# Substitution by substitution: a minibinder against canine interleukin-1 alpha

The target is interleukin-1 alpha from the dog, Canis lupus familiaris.

Target sequence: SVAYNFHNNEKYNYIRIIKSQFILNDNLNQSIVRQTGGNYLMTAALQNLDDAVKFDMGAYTSEDSKLPVTLRISKTRLFVSAQNEDEPVLLKEMPETPKTIRDETNLLFFWERHGSKHYFKSVAQPKLFIATQERKLVHMARGQPSITDFRLLETQP

Starting minibinder sequence: NRRIRRILERIQSRLMALLIMFLRRLDGAQEANEKDQAEIARLNEQVDTTLRMQDEVDEAFEELEAQ

Predicted starting complex, target first:
Amino acid sequence: SVAYNFHNNEKYNYIRIIKSQFILNDNLNQSIVRQTGGNYLMTAALQNLDDAVKFDMGAYTSEDSKLPVTLRISKTRLFVSAQNEDEPVLLKEMPETPKTIRDETNLLFFWERHGSKHYFKSVAQPKLFIATQERKLVHMARGQPSITDFRLLETQP
Amino acid sequence: NRRIRRILERIQSRLMALLIMFLRRLDGAQEANEKDQAEIARLNEQVDTTLRMQDEVDEAFEELEAQ
Repeated sequence: SVAYNFHNNEKYNYIRIIKSQFILNDNLNQSIVRQTGGNYLMTAALQNLDDAVKFDMGAYTSEDSKLPVTLRISKTRLFVSAQNEDEPVLLKEMPETPKTIRDETNLLFFWERHGSKHYFKSVAQPKLFIATQERKLVHMARGQPSITDFRLLETQP
Repeated sequence: NRRIRRILERIQSRLMALLIMFLRRLDGAQEANEKDQAEIARLNEQVDTTLRMQDEVDEAFEELEAQ
């Protein structure tokens, strides 16, 4: 077996969806969109937000005072999966929302809020955040020059 | 205004802690779900209310930051 021996004694249990059908805009007011025909995300300046990806946020238990969440594309089985530094996030198809996560923590992000801004910190690699940058796919980064702060926009009346 | 920002930051921190607390209670109630469906419903309402309050604080931050 691979010796991941000091990192994972924590078990994350699914609780419920806590936000539905929301849009993420980066601090350049670009919205996250899906690459046509692919499993990657990118950003675009949209005139019509109907073209933006809508996400559902699923909450999981944690032993500390943090809130791990999944980000699933609404009405699909595609979950945002963290990758290594500077690598694009992947849309990973799951047969259903995982009820328990122990080892595959790439699907989990700590949802953090500071002022009006939202951040999604990788549970698997806590120095990395979901990030955007002009002319790049949505990817994992520590911070600048990548943009890690988002506005969360509700889309349903 | 630093005073207003500090107040909002304190409220924001408290709301996140409340959300986590209610979610943890909900997880526990769901595990014992055959015993008290009324408790599950009450906790879901508390989670929903906390989320709405967080949205209101987000709006207050956006108003402040737009000045």

Every structure and outcome here is a computer prediction, and none has been confirmed by experiment.

## 1. D27F and V47N

Problem: The starting design is the first parent, the design to beat. Its Asp27, on helix 1, rests against target Ile15 and Thr61, while Val47, on helix 2, leans on target Arg16. What do D27F and V47N do?

Solution: Computed binding falls steeply, so the parent stays. The candidate has no reliable placement on the target, and neither substitution can be blamed alone.

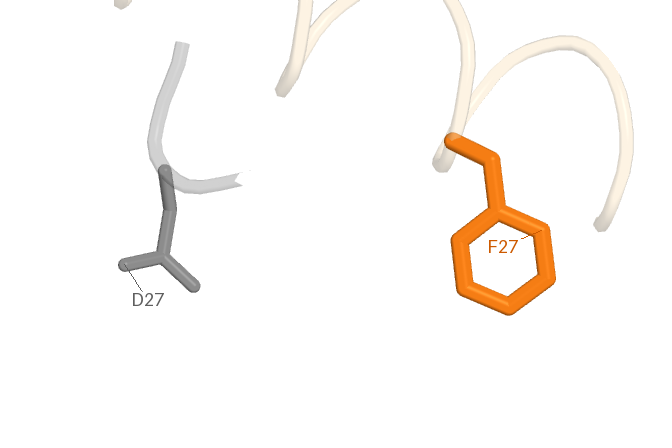
D27F with the old binder overlaid on the new pose, old side chain gray and new one orange; target residues, otherwise blue, are too distant to appear. Only one of the repeated predictions is pictured each time, with dashes for its possible hydrogen bonds; the discussion ignores those that don't recur across predictions.

## 2. F61L and E65H

Problem: Near the end of helix 2, Phe61 covers target Gly115 and Ser116, and Glu65 hydrogen bonds to that serine. How do F61L and E65H fare?

Solution: The pair is predicted to be deleterious and is dropped. Leu61 reaches only Gly115, and His65 bonds to target Arg151 instead of Ser116. A looser hold on this target loop may be the cost.

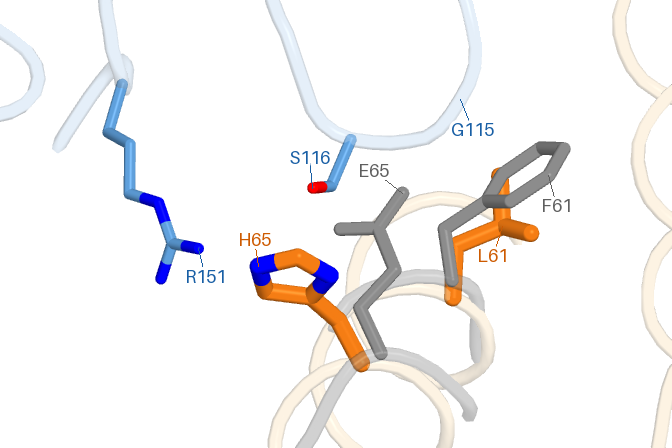
F61L and E65H beside target Gly115, Ser116 and Arg151.

## 3. Q12Y, R24N, L51H and F61H

Problem: Binder Gln12 touches target Arg113 and bonds to the Gly115 backbone, while Arg24 grazes target Ser62. Leu51 sits on target Ile18, and Phe61 on target Gly115 and Ser116. What if all four change?

Solution: The predicted effect is strongly deleterious, and the parent stands. No dependable bound structure emerges. Histidine may be too polar for the two packing positions, but the substitutions cannot be separated.

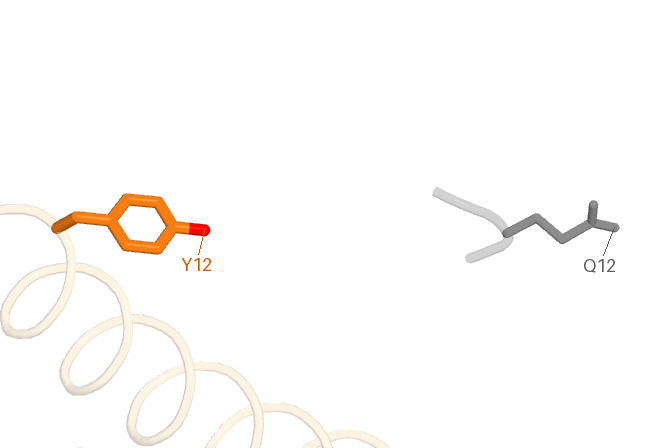
Q12Y with the old binder overlaid on the new pose and no target residue near enough to draw.

## 4. Q12L and M16A

Problem: On helix 1, Gln12 contacts target Arg113 and Gly115, and Met16 lies against target Trp111 and Arg113. Can leucine and alanine take their places?

Solution: Computed binding goes down sharply, and the candidate is discarded. Its position on the target is uncertain. Leucine cannot make a side-chain hydrogen bond and alanine lacks methionine's reach, so either could contribute.

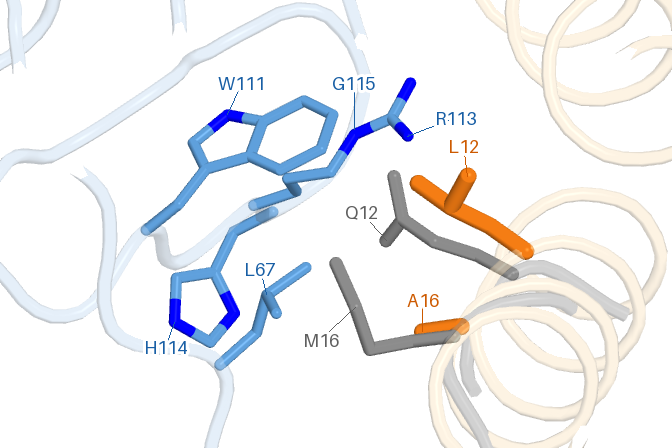
Q12L and M16A with target Leu67, Trp111, Arg113, His114 and Gly115.

## 5. E62Q

Problem: Binder Glu62 only brushes target Ser116 and Arg151. Does removing its charge matter?

Solution: The substitution is predicted to be neutral and is not kept. Gln62 brushes the same residues, suggesting that the charge contributes little here.

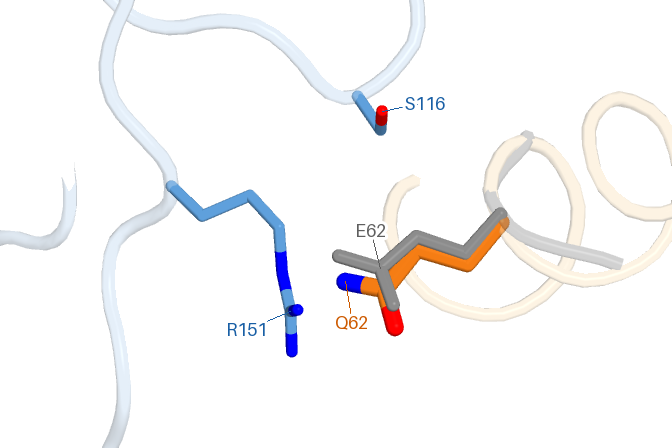
E62Q near target Ser116 and Arg151.

## 6. D27H, L51Q, D55E and E62M

Problem: Binder Asp27 meets target Ile15 and Thr61, Leu51 meets target Ile18, and Glu62 sits at the rim. Asp55 forms a salt bridge with target Lys19, close to the like-charged target Glu154. What comes of replacing all four?

Solution: A large drop in computed binding leaves the parent in place. Without a trustworthy complex the cause is unclear, though polar glutamine may be a poor partner for Ile18.

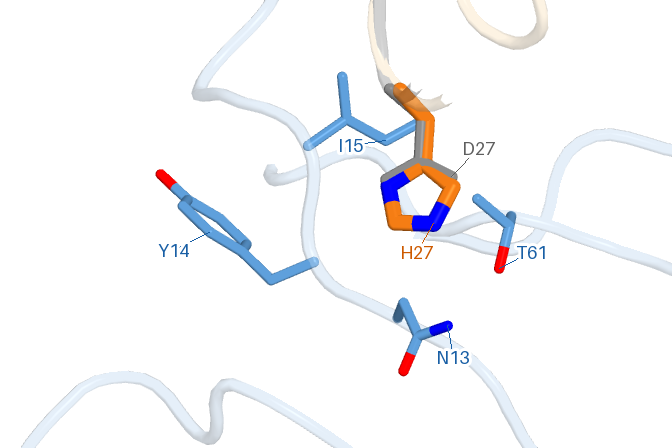
D27H with target Asn13, Tyr14, Ile15 and Thr61.

## 7. N44Y and D58T

Problem: On helix 2, Asn44 hydrogen bonds to target Arg16. Asp58 forms a salt bridge with target Arg113 and a hydrogen bond with target His118. How do tyrosine and threonine compare?

Solution: The pair is predicted to be beneficial, and this candidate becomes the parent. Tyr44 lies along Arg16 and makes a backbone hydrogen bond with it. Thr58 bonds to Arg113 and touches target Ser116. Binder Asp55 now pairs with Arg113, and Leu51 reaches target Trp111. The added packing may help, with Asp55 making up for the lost salt bridge.

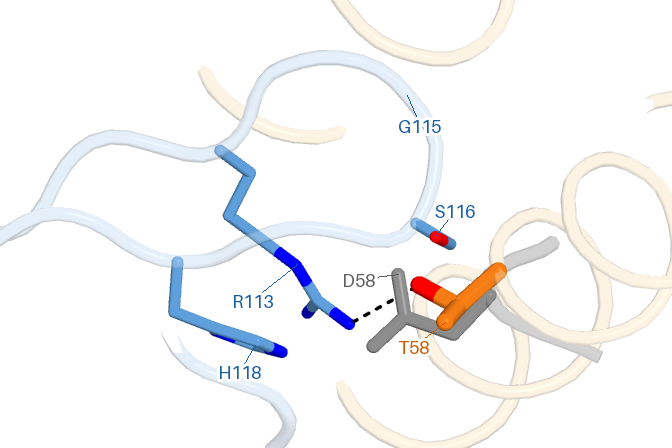
D58T among target Arg113, Gly115, Ser116 and His118.

## 8. R24K, D27Y, Y44N and T58D

Problem: In this parent, Arg24 bonds to the backbone of target Ser62 and Asp64, and Asp27 rests on target Ile15 and Thr61. Tyr44 contacts target Arg16, and Thr58 target Arg113 and Ser116. What happens when R24K and D27Y arrive and the previous two substitutions are reversed?

Solution: Computed binding goes up, making this the new parent. Lys24 keeps the backbone bonds, and Asn44 and Asp58 recover their original contacts. Tyr27 retains Ile15 and Thr61 while adding packing and a hydrogen bond with target Asn13. That extra reach is a plausible reason, although this candidate does not isolate it.

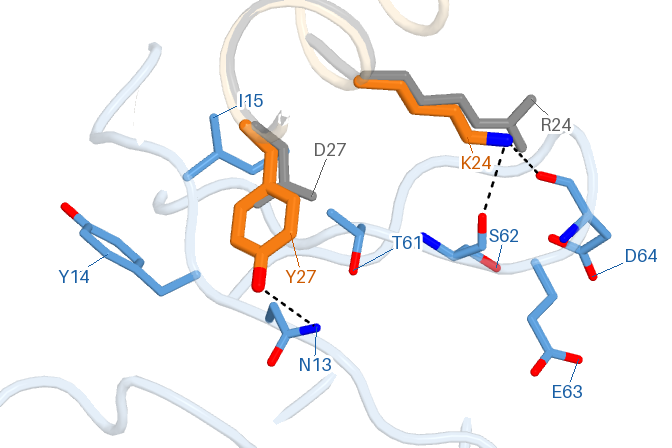
D27Y and R24K with target Asn13 to Ile15 and Thr61 to Asp64.

## 9. Y27R

Problem: Binder Tyr27 spans target Asn13, Ile15 and Thr61, hydrogen bonding to Asn13. How does arginine, another long hydrogen bond donor, do here?

Solution: Y27R is predicted to be strongly deleterious, so tyrosine stays. Arg27 touches the same residues but bonds to the backbone of target Tyr14 in place of Asn13. The patch seems to prefer a neutral ring with a hydroxyl to a flexible, charged chain.

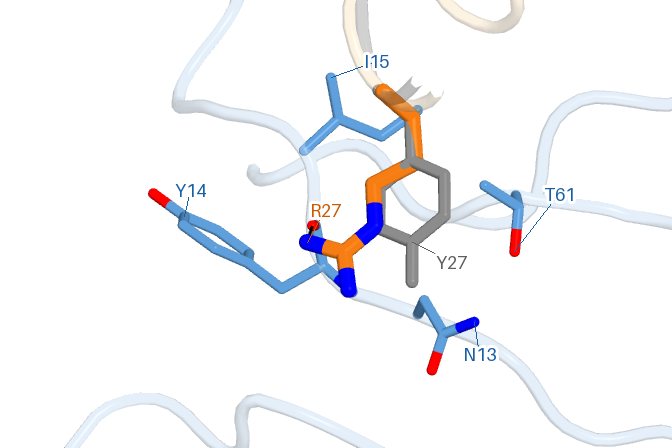
Y27R against target Asn13, Tyr14, Ile15 and Thr61.

## 10. M16L, Y27Q, N44Y and Q54L

Problem: Binder Met16 contacts target Trp111 and Arg113, and Tyr27 covers the target's Asn13 patch. Asn44 bonds to target Arg16, and Gln54 both touches and bonds to Arg113. How does this set of four fare?

Solution: Computed binding ends up far lower, and none is kept. Leu16 misses Trp111, Gln27 lacks the Asn13 bond, and Leu54 gives up a side-chain bond to Arg113. Tyr44 behaves as in candidate 7, which makes the other three likelier causes.

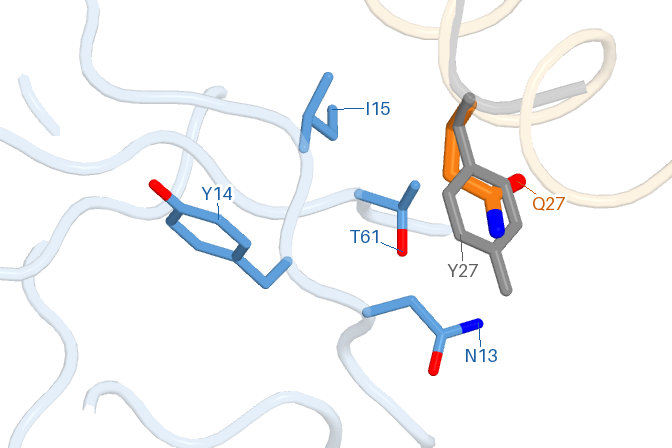
Y27Q beside target Asn13, Tyr14, Ile15 and Thr61.

## 11. I4M, S13T, E45Q and E63A

Problem: Ile4 and Ser13 on helix 1, and Glu45 and Glu63 on helix 2, have no lasting contact with the target. Does substituting them register?

Solution: The set is predicted to be highly deleterious and is dropped. The new residues also stay off the target. Elsewhere, binder Leu19 leaves target Leu67, and a salt bridge with target Arg151 passes from binder Glu62 to Glu65. These shifts do not readily explain so large a loss.

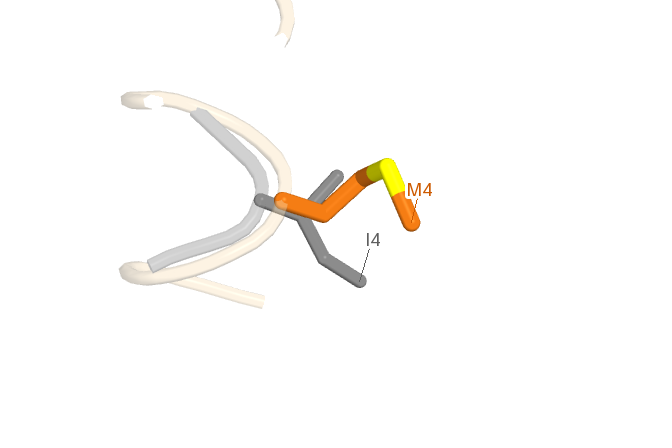
I4M, with no target residue close enough to show.

## 12. I20N, L26D, F61S and E65H

Problem: Binder Ile20 nestles against target Lys66 and Leu67, and Leu26 against target Ile15 and Arg16. Phe61 and Glu65 hold the target loop around Ser116. What do polar replacements do?

Solution: They send computed binding far down, and the parent is retained. No convincing binding mode remains, plausibly because three hydrophobic side chains disappear at once.

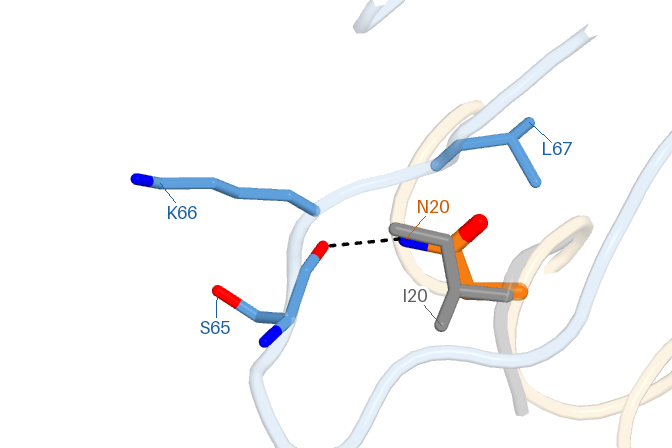
I20N near target Ser65, Lys66 and Leu67.

## 13. E65F

Problem: Binder Glu65 hydrogen bonds to the backbone and side chain of target Ser116. What does an aromatic ring do in its place?

Solution: The prediction is strongly deleterious, so Glu65 remains. Phe65 finds no stable partner, and binder Leu19 loses target Leu67, although binder Glu62 picks up Ser116. The lost bonds may matter, or a bulky hydrophobe may suit this helix end poorly.

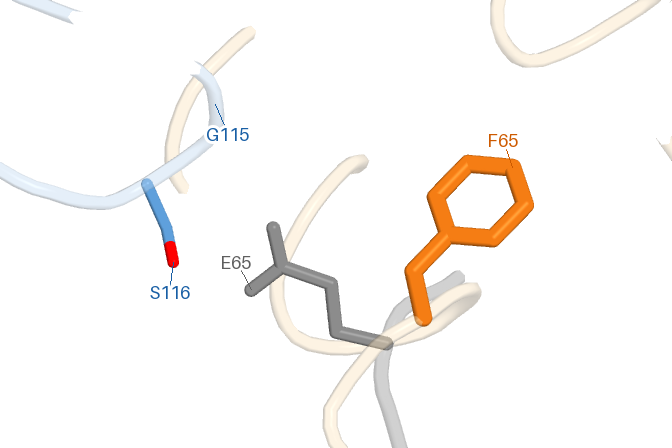
E65F with target Gly115 and Ser116.

## 14. R3I

Problem: Arg3, near the start of helix 1, makes no persistent target contact. What is the effect of isoleucine?

Solution: Computed binding goes up slightly, and R3I joins the parent. Ile3 does not engage the target either, so contacts offer no explanation for the small gain.

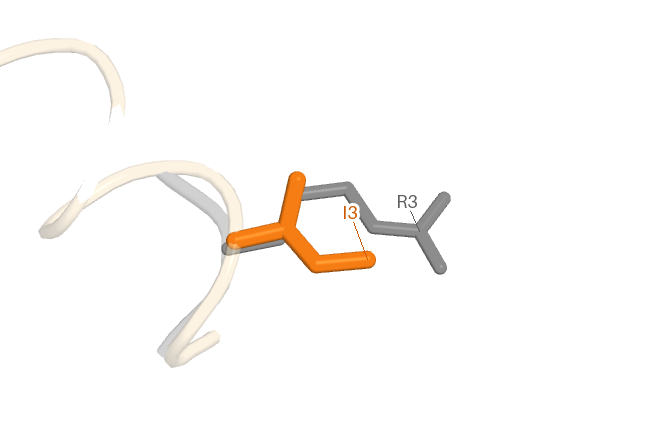
R3I, with no target residue within drawing distance.

## 15. M16W and E65T

Problem: Binder Met16 lies on target Trp111 and Arg113, while Glu65 bonds to target Ser116. How do tryptophan and threonine perform together?

Solution: The combination is predicted to be neutral and is not carried forward. Trp16 keeps methionine's partners, adds target Leu67 and bonds to the backbone of target Ser65, while some neighboring helix 1 contacts lapse. Thr65 lets go of Ser116, which binder Glu62 again takes up. Tryptophan may offset a loss at position 65, or threonine may simply be better tolerated than phenylalanine.

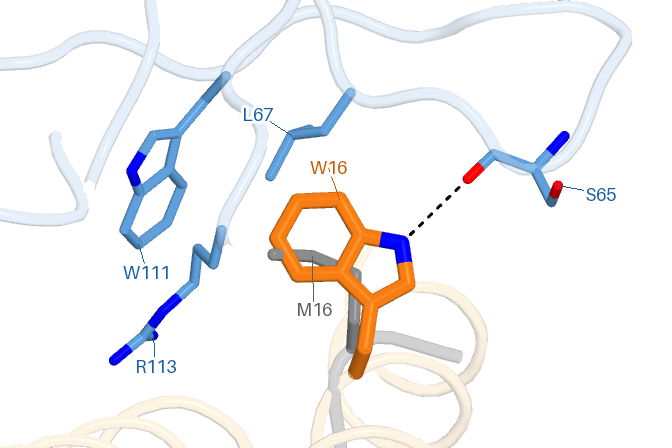
M16W among target Ser65, Leu67, Trp111 and Arg113.

## 16. I11R, R14T, A32S and N33A

Problem: Ile11, Arg14 and Ala32 on helix 1, and Asn33 in the binder's loop, lack consistent target contacts. What follows from changing them?

Solution: Computed binding is essentially unchanged, and the parent stays. The replacements also remain off the interface, and binder Gln54 loses its backbone hydrogen bond with target Arg113 at no evident cost.

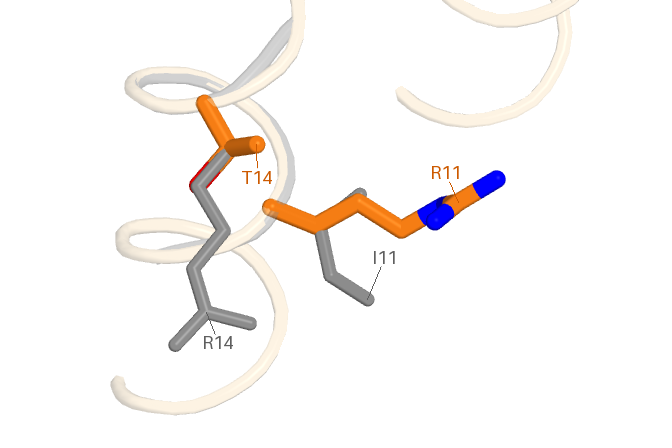
I11R and R14T, with no target residue near enough to appear.

## What this target wants from a binder

The best design is candidate 14, which carries R3I, R24K and D27Y. Its interface is confidently modelled, and its predicted binding is far better than that of the start.

Final sequence: NRIIRRILERIQSRLMALLIMFLKRLYGAQEANEKDQAEIARLNEQVDTTLRMQDEVDEAFEELEAQ

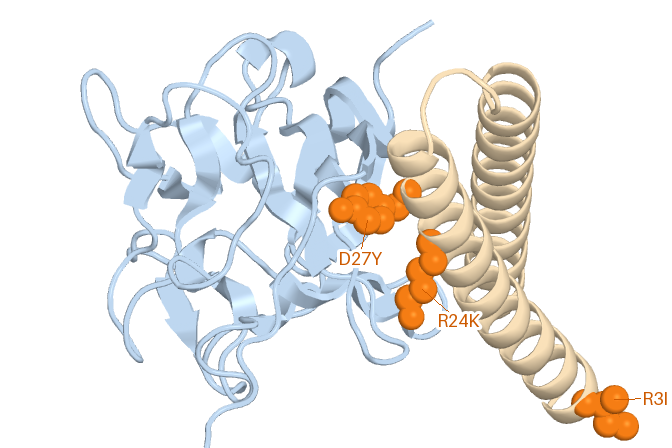
The final complex, with the target pale blue, the binder pale orange and the side chains changed by R3I, R24K and D27Y as orange spheres.

On helix 1, the predictions favor a hydrophobic face. Binder Leu19, Ile20, Leu23 and Leu26 together cover target Ile15, Arg16, Ile18, Ala59, Lys66 and Leu67. Position 16 appears to want a side chain large enough to reach target Trp111, as methionine and tryptophan do. Tyrosine is favored at 27, where it combines packing with a bond to target Asn13. Binder Gln12, Lys24 and Gln30 add hydrogen bonds to the target's backbone.

On helix 2, the favored design offers polar and acidic partners to the target's positive charges: Asn44 and Asp48 for Arg16, Asp55 for Lys19, and Gln54 and Asp58 for Arg113. Tyr44 with Thr58 is also predicted to work. Binder Val47, Leu51 and Phe61 supply nonpolar packing, and Glu65 holds target Ser116. Most of these roles are inferred from contacts and grouped substitutions.

The predictions argue most directly against arginine at binder position 27 and phenylalanine at 65. They also disfavor every combination tried that makes a hydrophobic contact at 20, 26, 47, 51 or 61 polar. Even positions away from the interface deserve checking, since their computed effects range from a slight gain to a large loss.